# Nanobody design against ribosomal silencing factor RsfS

The target was ribosomal silencing factor RsfS from a Bacillota bacterium.

Target sequence: MENSAQRGAKVAARAADWRKAEDVLILKMPEIMADTEYFVICSAPTDVQVRAIVNSITGAMADEGFEILRHEGRGTTNWVLLDYGNVVVHVFLEEDRRYYDLERLWADAERIAWA

Starting nanobody (numbered sequentially): QVQLVESGGGLVQAGDSLRLSCAASGLTTNKYIMGWFRQAPGREREFVASINLERGSTYGTDSVKGRFAISRDNAKNTMYLQMNSLKPEDTAVYYCAAYPSRNVSGLFDYWGQGTQVTVSS

Folding the sequences together gives this model.
Amino acid sequence: MENSAQRGAKVAARAADWRKAEDVLILKMPEIMADTEYFVICSAPTDVQVRAIVNSITGAMADEGFEILRHEGRGTTNWVLLDYGNVVVHVFLEEDRRYYDLERLWADAERIAWA
Amino acid sequence: QVQLVESGGGLVQAGDSLRLSCAASGLTTNKYIMGWFRQAPGREREFVASINLERGSTYGTDSVKGRFAISRDNAKNTMYLQMNSLKPEDTAVYYCAAYPSRNVSGLFDYWGQGTQVTVSS
């Protein structure tokens, strides 16, 4: 039933939510995204909050045994990308989330309940 | 340098079909995602369909499912969009776009100049 990727996506989402991330969602990515099964997307209004959310996610994922493969946007707050292979986590500053509008690009992807 | 050139647009009547082509140059591998976007006047650009060149898998929006089909010819590094049962609301400039598969952001890096499709009632 629950595969490792879906479990990881929920760990990330709950860690983000625990640190009060906004509009936390999980998308089940279509097969076109070959190796990525889930996006986790969230945002925050300030750079301090973005950093806190990123730290919460990375800590929780490590505690659950998920290895981070890439950490893009290190030292920035506009768009931080945490690549765990089958799960990719996007933490945005609120206005950059609206600008890039990743979830509208993938609007027909299935949204996974996580709470 | 990846360059994308669209062709095949034009003026057609509602119910007609058109086939758009996107010729890609500068691709050193087939490890790319290619896609079609469209933008009607006064509206935001919207995603239409995409294809993984290496694997052949596709993804398209619900608004065009059953009417549009995306395909590829890797020997020519060309992507196609077959548009059937065209409606006036399909009128837009259609853009080809691409990104390397290793780019996990899901955003398209390379864009063509666009080709106009006009569907009259």
């Amino acid at each position: 039933m629950e595969n490792s990727a879906q479990r990881g996506a929920k760990v990330a989402a709950r860690a983000a939510d625990w640190r009060k991330a906004e509009d936390v969602l999980i998308l089940k990515m279509p097969e076109i995204m070959a190796d990525t099964e889930y996006f986790v997307i969230c945002s925050a209004p300030t750079d301090v909050q973005v950093r806190a959310i990123v730290n919460s996610i990375t800590g929780a994922m490590a505690d659950e045994g998920f290895e981070i493969l890439r950490h893009e946007g290190r030292g920035t707050t506009n768009w931080v990308l945490l690549d765990y292979g089958n799960v990719v986590v996007h933490v945005f500053l609120e206005e950059d989330r609206r600008y890039y509008d990743l979830e509208r690009l993938w609007a027909d992807a299935e949204r996974i309940a996580w709470a | 340098q990846v360059q994308l050139v669209e062709s095949g647009g034009g003026l057609v009547q509602a119910g007609d079909s058109l086939r758009l082509s996107c010729a890609a140059s500068g691709l050193t591998t087939n490890k790319y995602i290619m896609g079609w976007f469209r933008q009607a006047p006064g509206r935001e650009r919207e995603f239409v369909a995409s294809i993984n060149l290496e694997r052949g898998s596709t993804y398209g929006t619900d608004s065009v499912k059953g009417r549009f089909a995306i395909s590829r010819d890797n020997a020519k590094n060309t992507m196609y969009l077959q548009m059937n049962s065209l409606k006036p609301e399909d009128t837009a400039v259609y853009y080809c776009a691409a990104y390397p598969s290793r780019n996990v952001s899901g955003l398209f890096d390379y864009w063509g100049q666009g080709t106009q499709v006009t569907v009259s009632s």

All structures were modeled, and every statement about binding is a prediction drawn from those models rather than a measurement.

## Step 1: I33→D, Y59→L, G106→F

These swaps, one in each CDR, were predicted to be strongly deleterious. Binder I33 had rested against target I32, Y59 against target P30, I32 and W106, and G106 at the edge of a hydrophobic patch. The variant could not be placed reliably, perhaps because it brought charge, a lost ring and added bulk to a largely nonpolar surface. The starting design remained the parent.

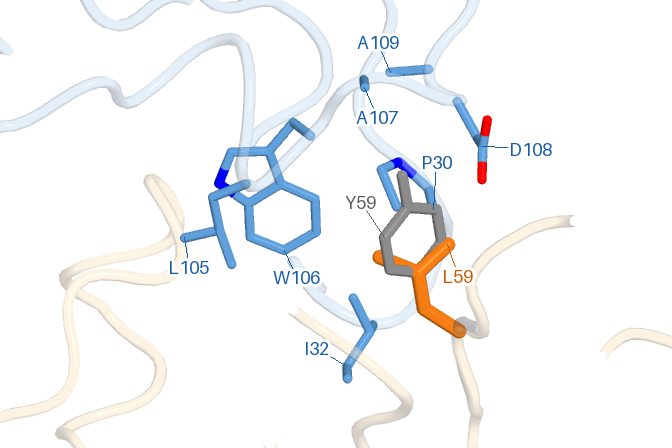
Y59→L laid onto the parent's pose near target P30, I32 and W106, with the old side chain gray, the new one orange and target residues blue. Only one of the repeated predictions is pictured each time, with dashes for its possible hydrogen bonds; a bond that most other predictions lack is treated as absent in the text.

## Step 2: Y99→M

This CDR3 swap was predicted to be beneficial and became the parent. The tyrosine had only grazed target M33 and W106, whereas methionine packed against M33. A flexible nonpolar chain probably fitted there better than a rigid ring. Binder I33 also gained contact with target M33, and Y59 with target D108.

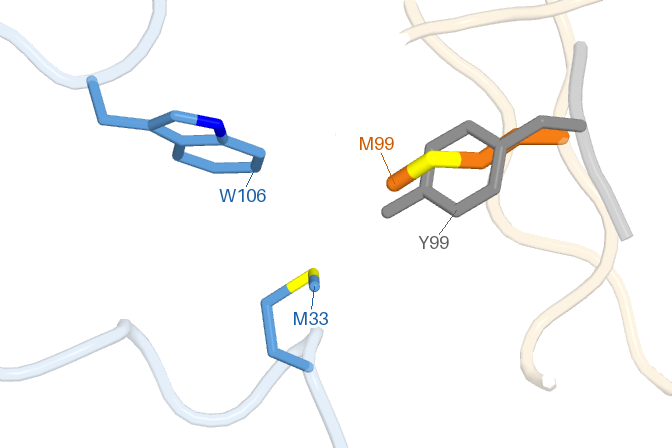
Y99→M beside target M33 and W106.

## Step 3: S101→T, V104→P

The CDR3 pair ranked higher and was carried forward. Proline kept valine's packing on the target's strand residues L81, D83 and V88 and added a backbone hydrogen bond to H90, possibly by fixing the loop's shape. T101 merely brushed target M33. Binder R102 gained hydrogen bonds to target T36 and G85 and a salt bridge to D83, while M99 lost its packing on M33. Neither swap was tested alone.

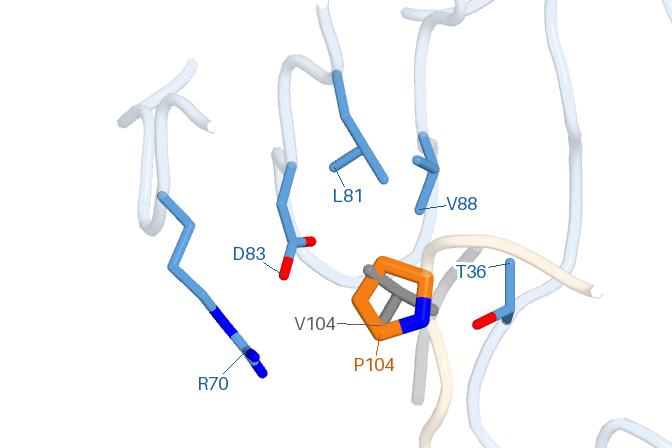
V104→P with target L81, D83 and V88.

## Step 4: S50→D, G106→Y

Together these were predicted to weaken binding greatly, and the parent was kept. S50 in CDR2 had lain just beside target I32, and the backbone of G106 in CDR3 had hydrogen-bonded to target W106. No dependable pose emerged. A carboxylate beside isoleucine or a ring in glycine's small space could have been responsible.

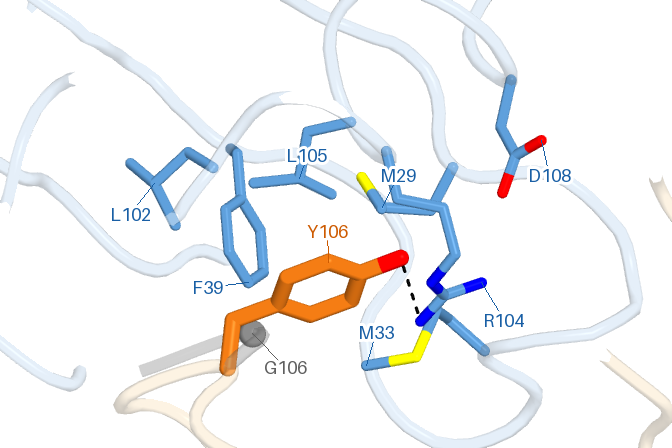
G106→Y among target M33, F39, L102 and L105.

## Step 5: R102→H, S105→Y, G106→F

This CDR3 variant ranked far below the parent and had no credible placement. Binder R102 had bonded to target T36, D83 and G85, S105 had sat against target W79, and G106 had bonded to target W106. Histidine lacks arginine's reach, and neighboring aromatic rings may have crowded a loop lying close to the target.

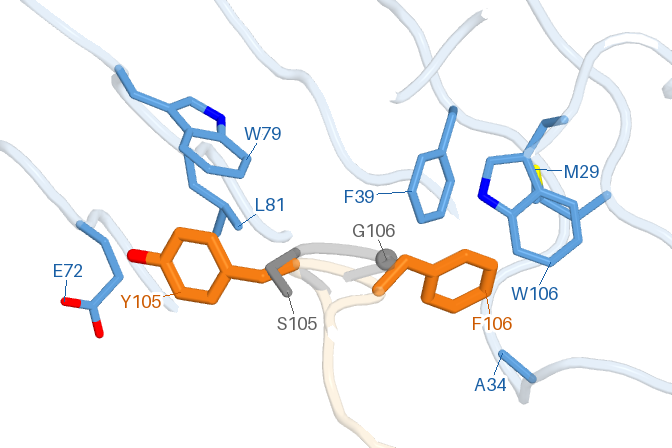
S105→Y and G106→F near target F39, W79, L81 and W106.

## Step 6: Y59→I, P104→Y

The predicted effect was severely damaging, with no trustworthy complex. Y59 in CDR2 had covered target P30, I32, W106 and D108 and hydrogen-bonded to the backbone of A107 and D108. P104 in CDR3 had fitted against the target's strands. Isoleucine offers no broad ring face, and tyrosine may have been too large for proline's site.

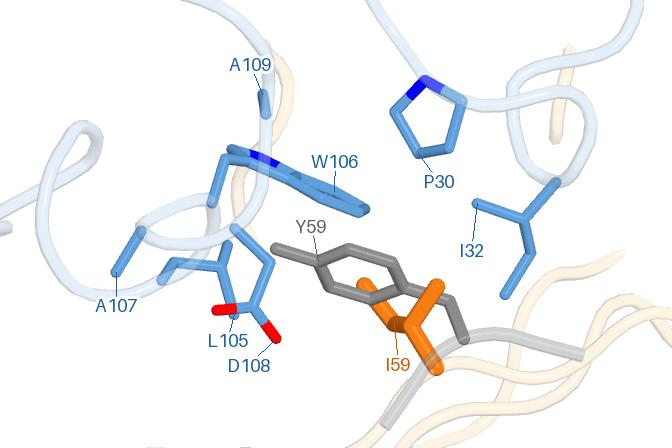
Y59→I facing target P30, I32, W106 and D108.

## Step 7: S50→N, N52→R, S57→D

These CDR2 swaps ranked lower and were dropped. N50 gained packing on target I32. R52 also touched I32 but lacked asparagine's hydrogen bond to its backbone, and binder R55 lost contact with target A34. D57, like serine, only skimmed target E31 and I32. The missing bond, or an acid near E31, may have outweighed the new packing.

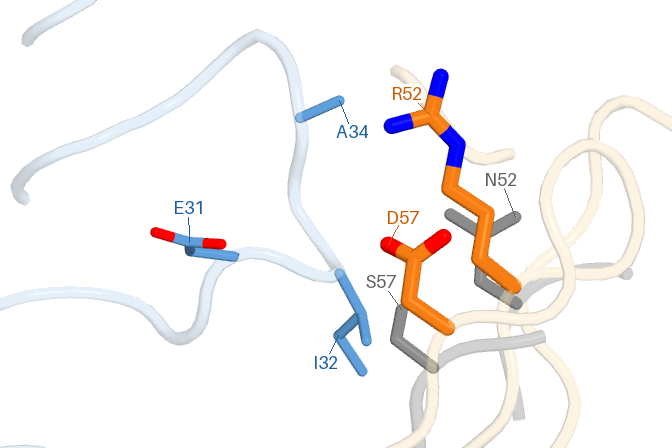
N52→R and S57→D near target E31, I32 and A34.

## Step 8: T101→K, P104→L, S105→A

This CDR3 combination was predicted to be highly deleterious, leaving the parent unchanged. Binder T101 had grazed target M33, P104 had packed on the strands and bonded to target H90, and S105 had touched target W79. The pose became uncertain. Losing proline's rigidity or adding a long charged chain near M33 were both plausible causes.

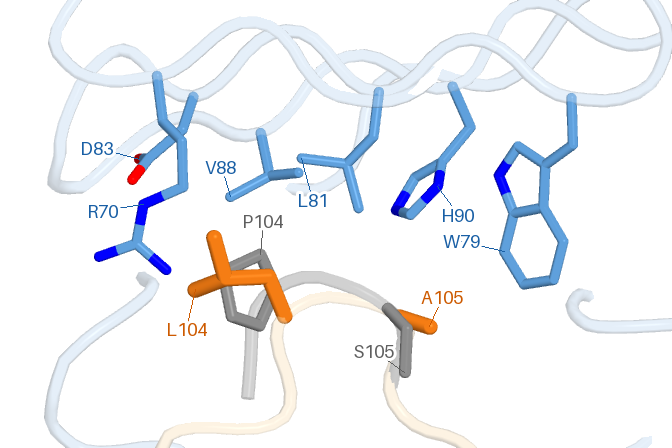
P104→L and S105→A over target W79, L81, V88 and H90.

## Step 9: I33→T, R55→S, R102→G

Spread across the CDRs, these swaps were predicted to strengthen binding and gave a new parent. T33 kept the packing on target I32, though not M33, and added a hydrogen bond to the I32 backbone. S55 gave up arginine's contact with target A34. G102 lost the salt bridge to target D83 but bonded to T36 through its backbone, and removed a positive charge near target R70. Binder M99 regained target M33. The salt bridge thus appeared dispensable, though no single swap could be credited.

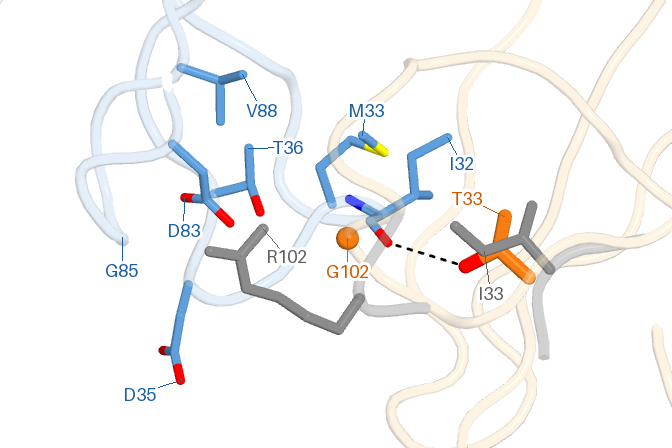
R102→G and I33→T with target I32, M33, T36 and D83.

## Step 10: T101→K, G102→R, P104→L

This CDR3 variant ranked much lower and was set aside. K101 and R102 made only glancing contacts around target D35, and the backbone bond from position 102 to target T36 disappeared. L104 packed on target R70, L81 and D83 but lost V88 and the bond to H90, while binder M99 left target W106. The longer side chains probably unseated the loop.

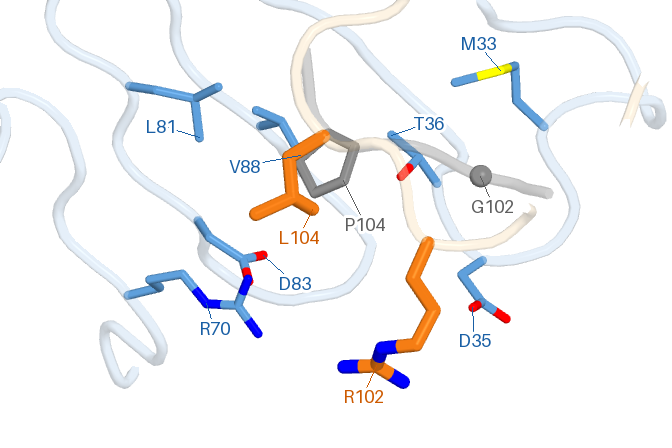
P104→L and G102→R near target T36, R70, L81 and D83.

## Step 11: Y59→F, T101→E, G102→E

The combination was predicted to be deleterious and was not kept. F59 in CDR2 retained tyrosine's packing but not its hydrogen bonds to the target's D108 and A109 backbone. In CDR3, the glutamates scarcely reached target A34 and R70, and the bond to T36 was lost. Binder E44 also lost its salt bridge to target R104, and L107 moved off target Y100. The added acids may have been unwelcome near target D35 and D83.

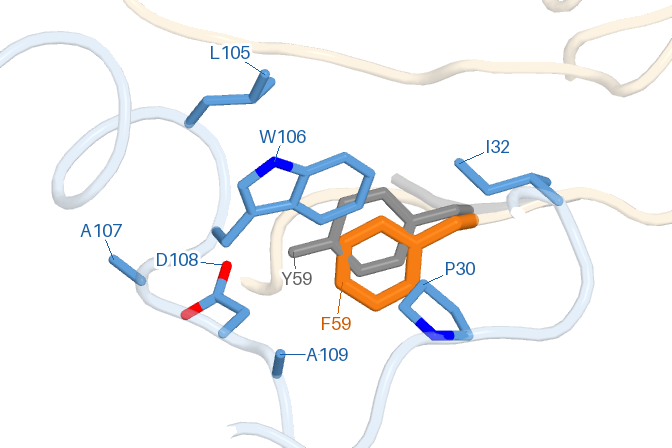
Y59→F against target P30, I32, W106 and D108.

## Step 12: I51→Y, S57→T

A large drop in predicted binding followed these CDR2 swaps, so the parent stood. Binder I51 had hardly met target I32, while S57 had rested on target E31 and I32. No reliable pose remained to explain the loss. Position 51 usually points into a nanobody's core, so tyrosine might have distorted the loop.

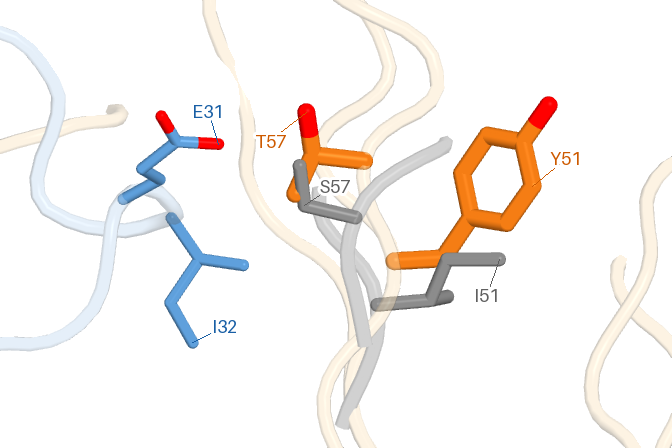
S57→T and I51→Y beside target E31 and I32.

## Step 13: S105→N, G106→N, F108→M

These CDR3 swaps were predicted to be very damaging, and the model could not settle the complex. The original residues had met target W79, W106 and, faintly, L105, respectively. The asparagines may have put bulkier polar groups into a tight hydrophobic area. The parent was retained.

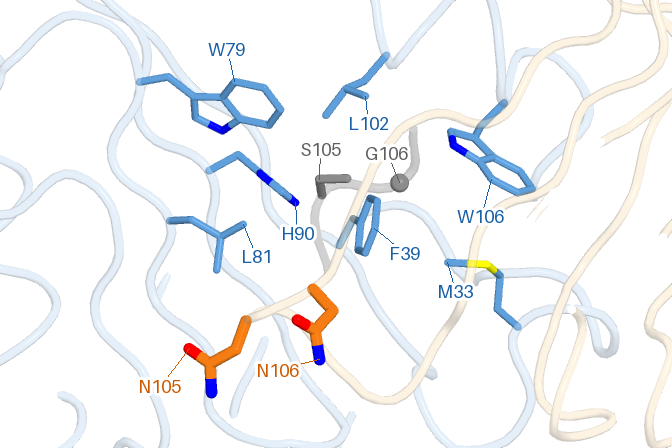
S105→N and G106→N laid onto the parent's pose near target F39, W79 and W106.

## Step 14: Y59→S, M99→V

The pair ranked far lower and was discarded. S59 in CDR2 exchanged tyrosine's broad contacts for a hydrogen bond to the target's E31 backbone. V99 in CDR3 no longer reached target M33 or W106. The binder shifted, bringing framework F47 onto target I32 and W106, and framework E46 near the like-charged target D108. Shrinking both side chains probably removed support for the earlier pose.

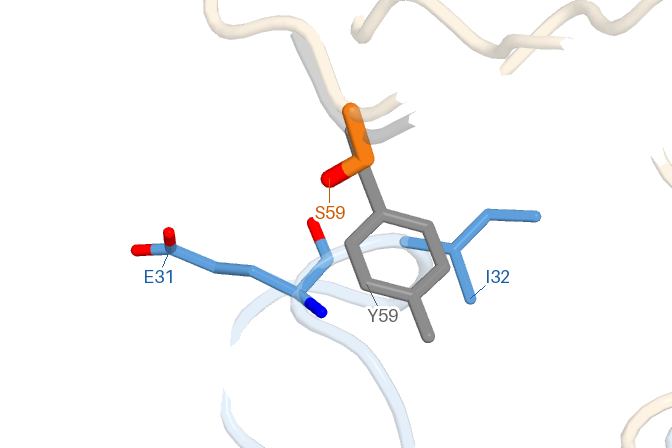
Y59→S near target E31 and I32, with the old binder laid onto the new pose.

## Step 15: Y59→H, N103→Y, L107→M

Predicted binding weakened sharply, and the parent again stayed. Histidine replaced the CDR2 ring covering target P30, I32 and W106 with a smaller, more polar one. In CDR3, N103 had brushed target M33 and F39, and L107 had nestled against target W79, Y100 and L102. Without a convincing pose, the cause could not be assigned.

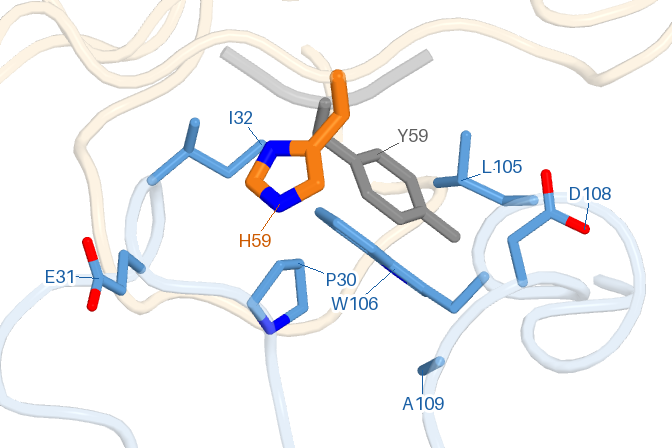
Y59→H laid onto the parent's pose by target P30, I32 and W106.

## Step 16: N30→L, Y59→F

This pair was predicted to be advantageous and became the parent. Neither residue at position 30 in CDR1 made steady contact with the target. F59 in CDR2 kept the packing on target P30, I32, W106 and D108 without tyrosine's hydrogen bonds, and framework R45 gained a backbone bond to target R104. The contacts did not clearly explain the gain. They suggested that the ring mattered more than its hydroxyl, and that the glutamates had been the liability in step 11.

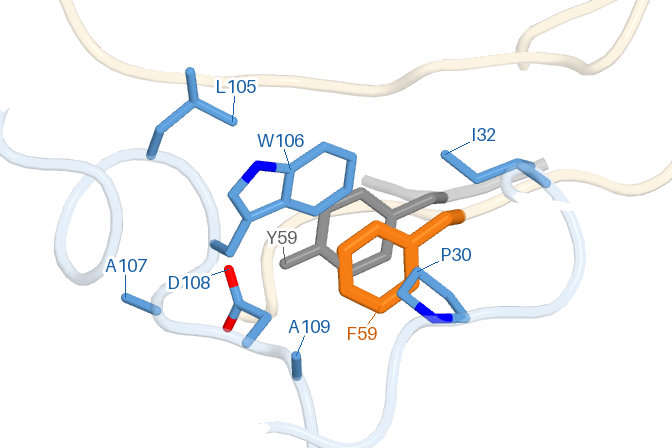
Y59→F alongside target P30, I32, W106 and D108.

## Step 17: G102→D, L107→I

These CDR3 swaps ranked far below the parent and were dropped. D102 lost glycine's bond to target T36 and only grazed R70. I107 kept target W79 and L102 but lost Y100, perhaps because it branches closer to the backbone than leucine. The backbone bonds from binder P104 to target H90 and from binder R45 to target R104 also vanished.

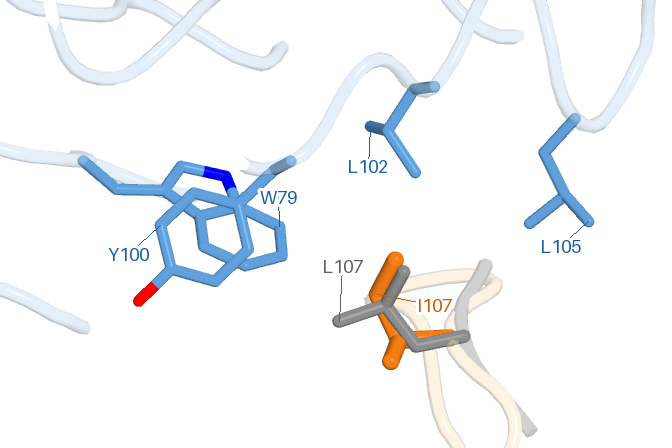
L107→I among target W79, Y100 and L102.

## Step 18: G106→D

On its own, this CDR3 swap was predicted to be strongly deleterious. Glycine had hydrogen-bonded through its backbone to target W106, and with aspartate no reliable pose was found. Every variant replacing G106, whether with an aromatic, polar or acidic residue, had lost its pose, suggesting little room for a side chain. Only this step isolated the position.

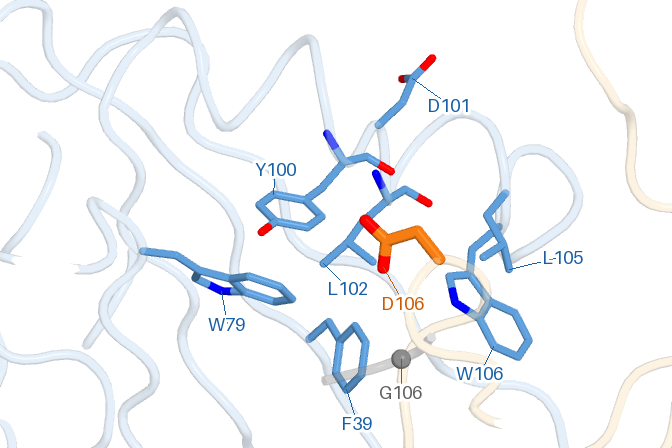
G106→D laid onto the parent's pose near target F39, L102 and W106.

## What the predictions favor

The best design came from step 16. It ranked far above the start, with a confidently modeled interface, and carried N30→L, I33→T, R55→S, Y59→F, Y99→M, S101→T, R102→G and V104→P.

Final sequence: QVQLVESGGGLVQAGDSLRLSCAASGLTTLKYTMGWFRQAPGREREFVASINLESGSTFGTDSVKGRFAISRDNAKNTMYLQMNSLKPEDTAVYYCAAMPTGNPSGLFDYWGQGTQVTVSS

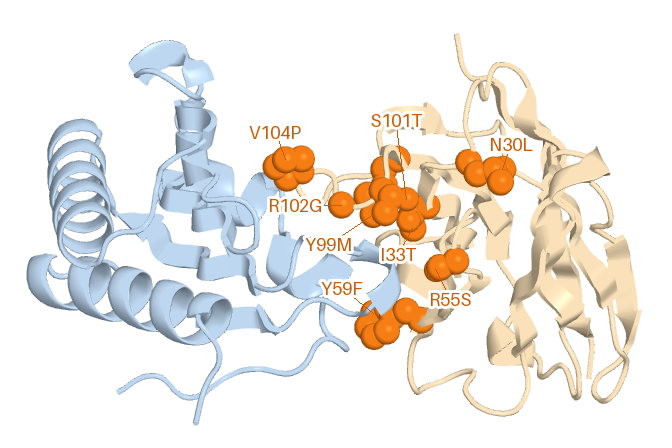
The final complex, with the target pale blue, the binder pale orange and side chains that differ from the start as orange spheres.

The predictions favored nonpolar packing supported by backbone hydrogen bonds. Around target P30, I32, M33 and W106, they preferred phenylalanine or tyrosine at binder position 59 and flexible methionine at 99. The small polar residues T33 and N52 bonded to the target's I32 backbone.

In CDR3, they favored a compact loop: G102 bonding to target T36, P104 on target L81 and V88 and bonding to H90, and small S105 against target W79. Glycine at 106 bonded to target W106, and leucine at 107 packed among target W79, Y100 and L102. From the framework, F37 covered target L105, E44 and R45 engaged target R104, and T61 bonded to target D108.

The clearest thing to avoid was replacing binder G106. Variants with smaller residues at 59, charges at 101, acids at 102, or larger residues at 104 and 105 also ranked lower, although each of those swaps came with others.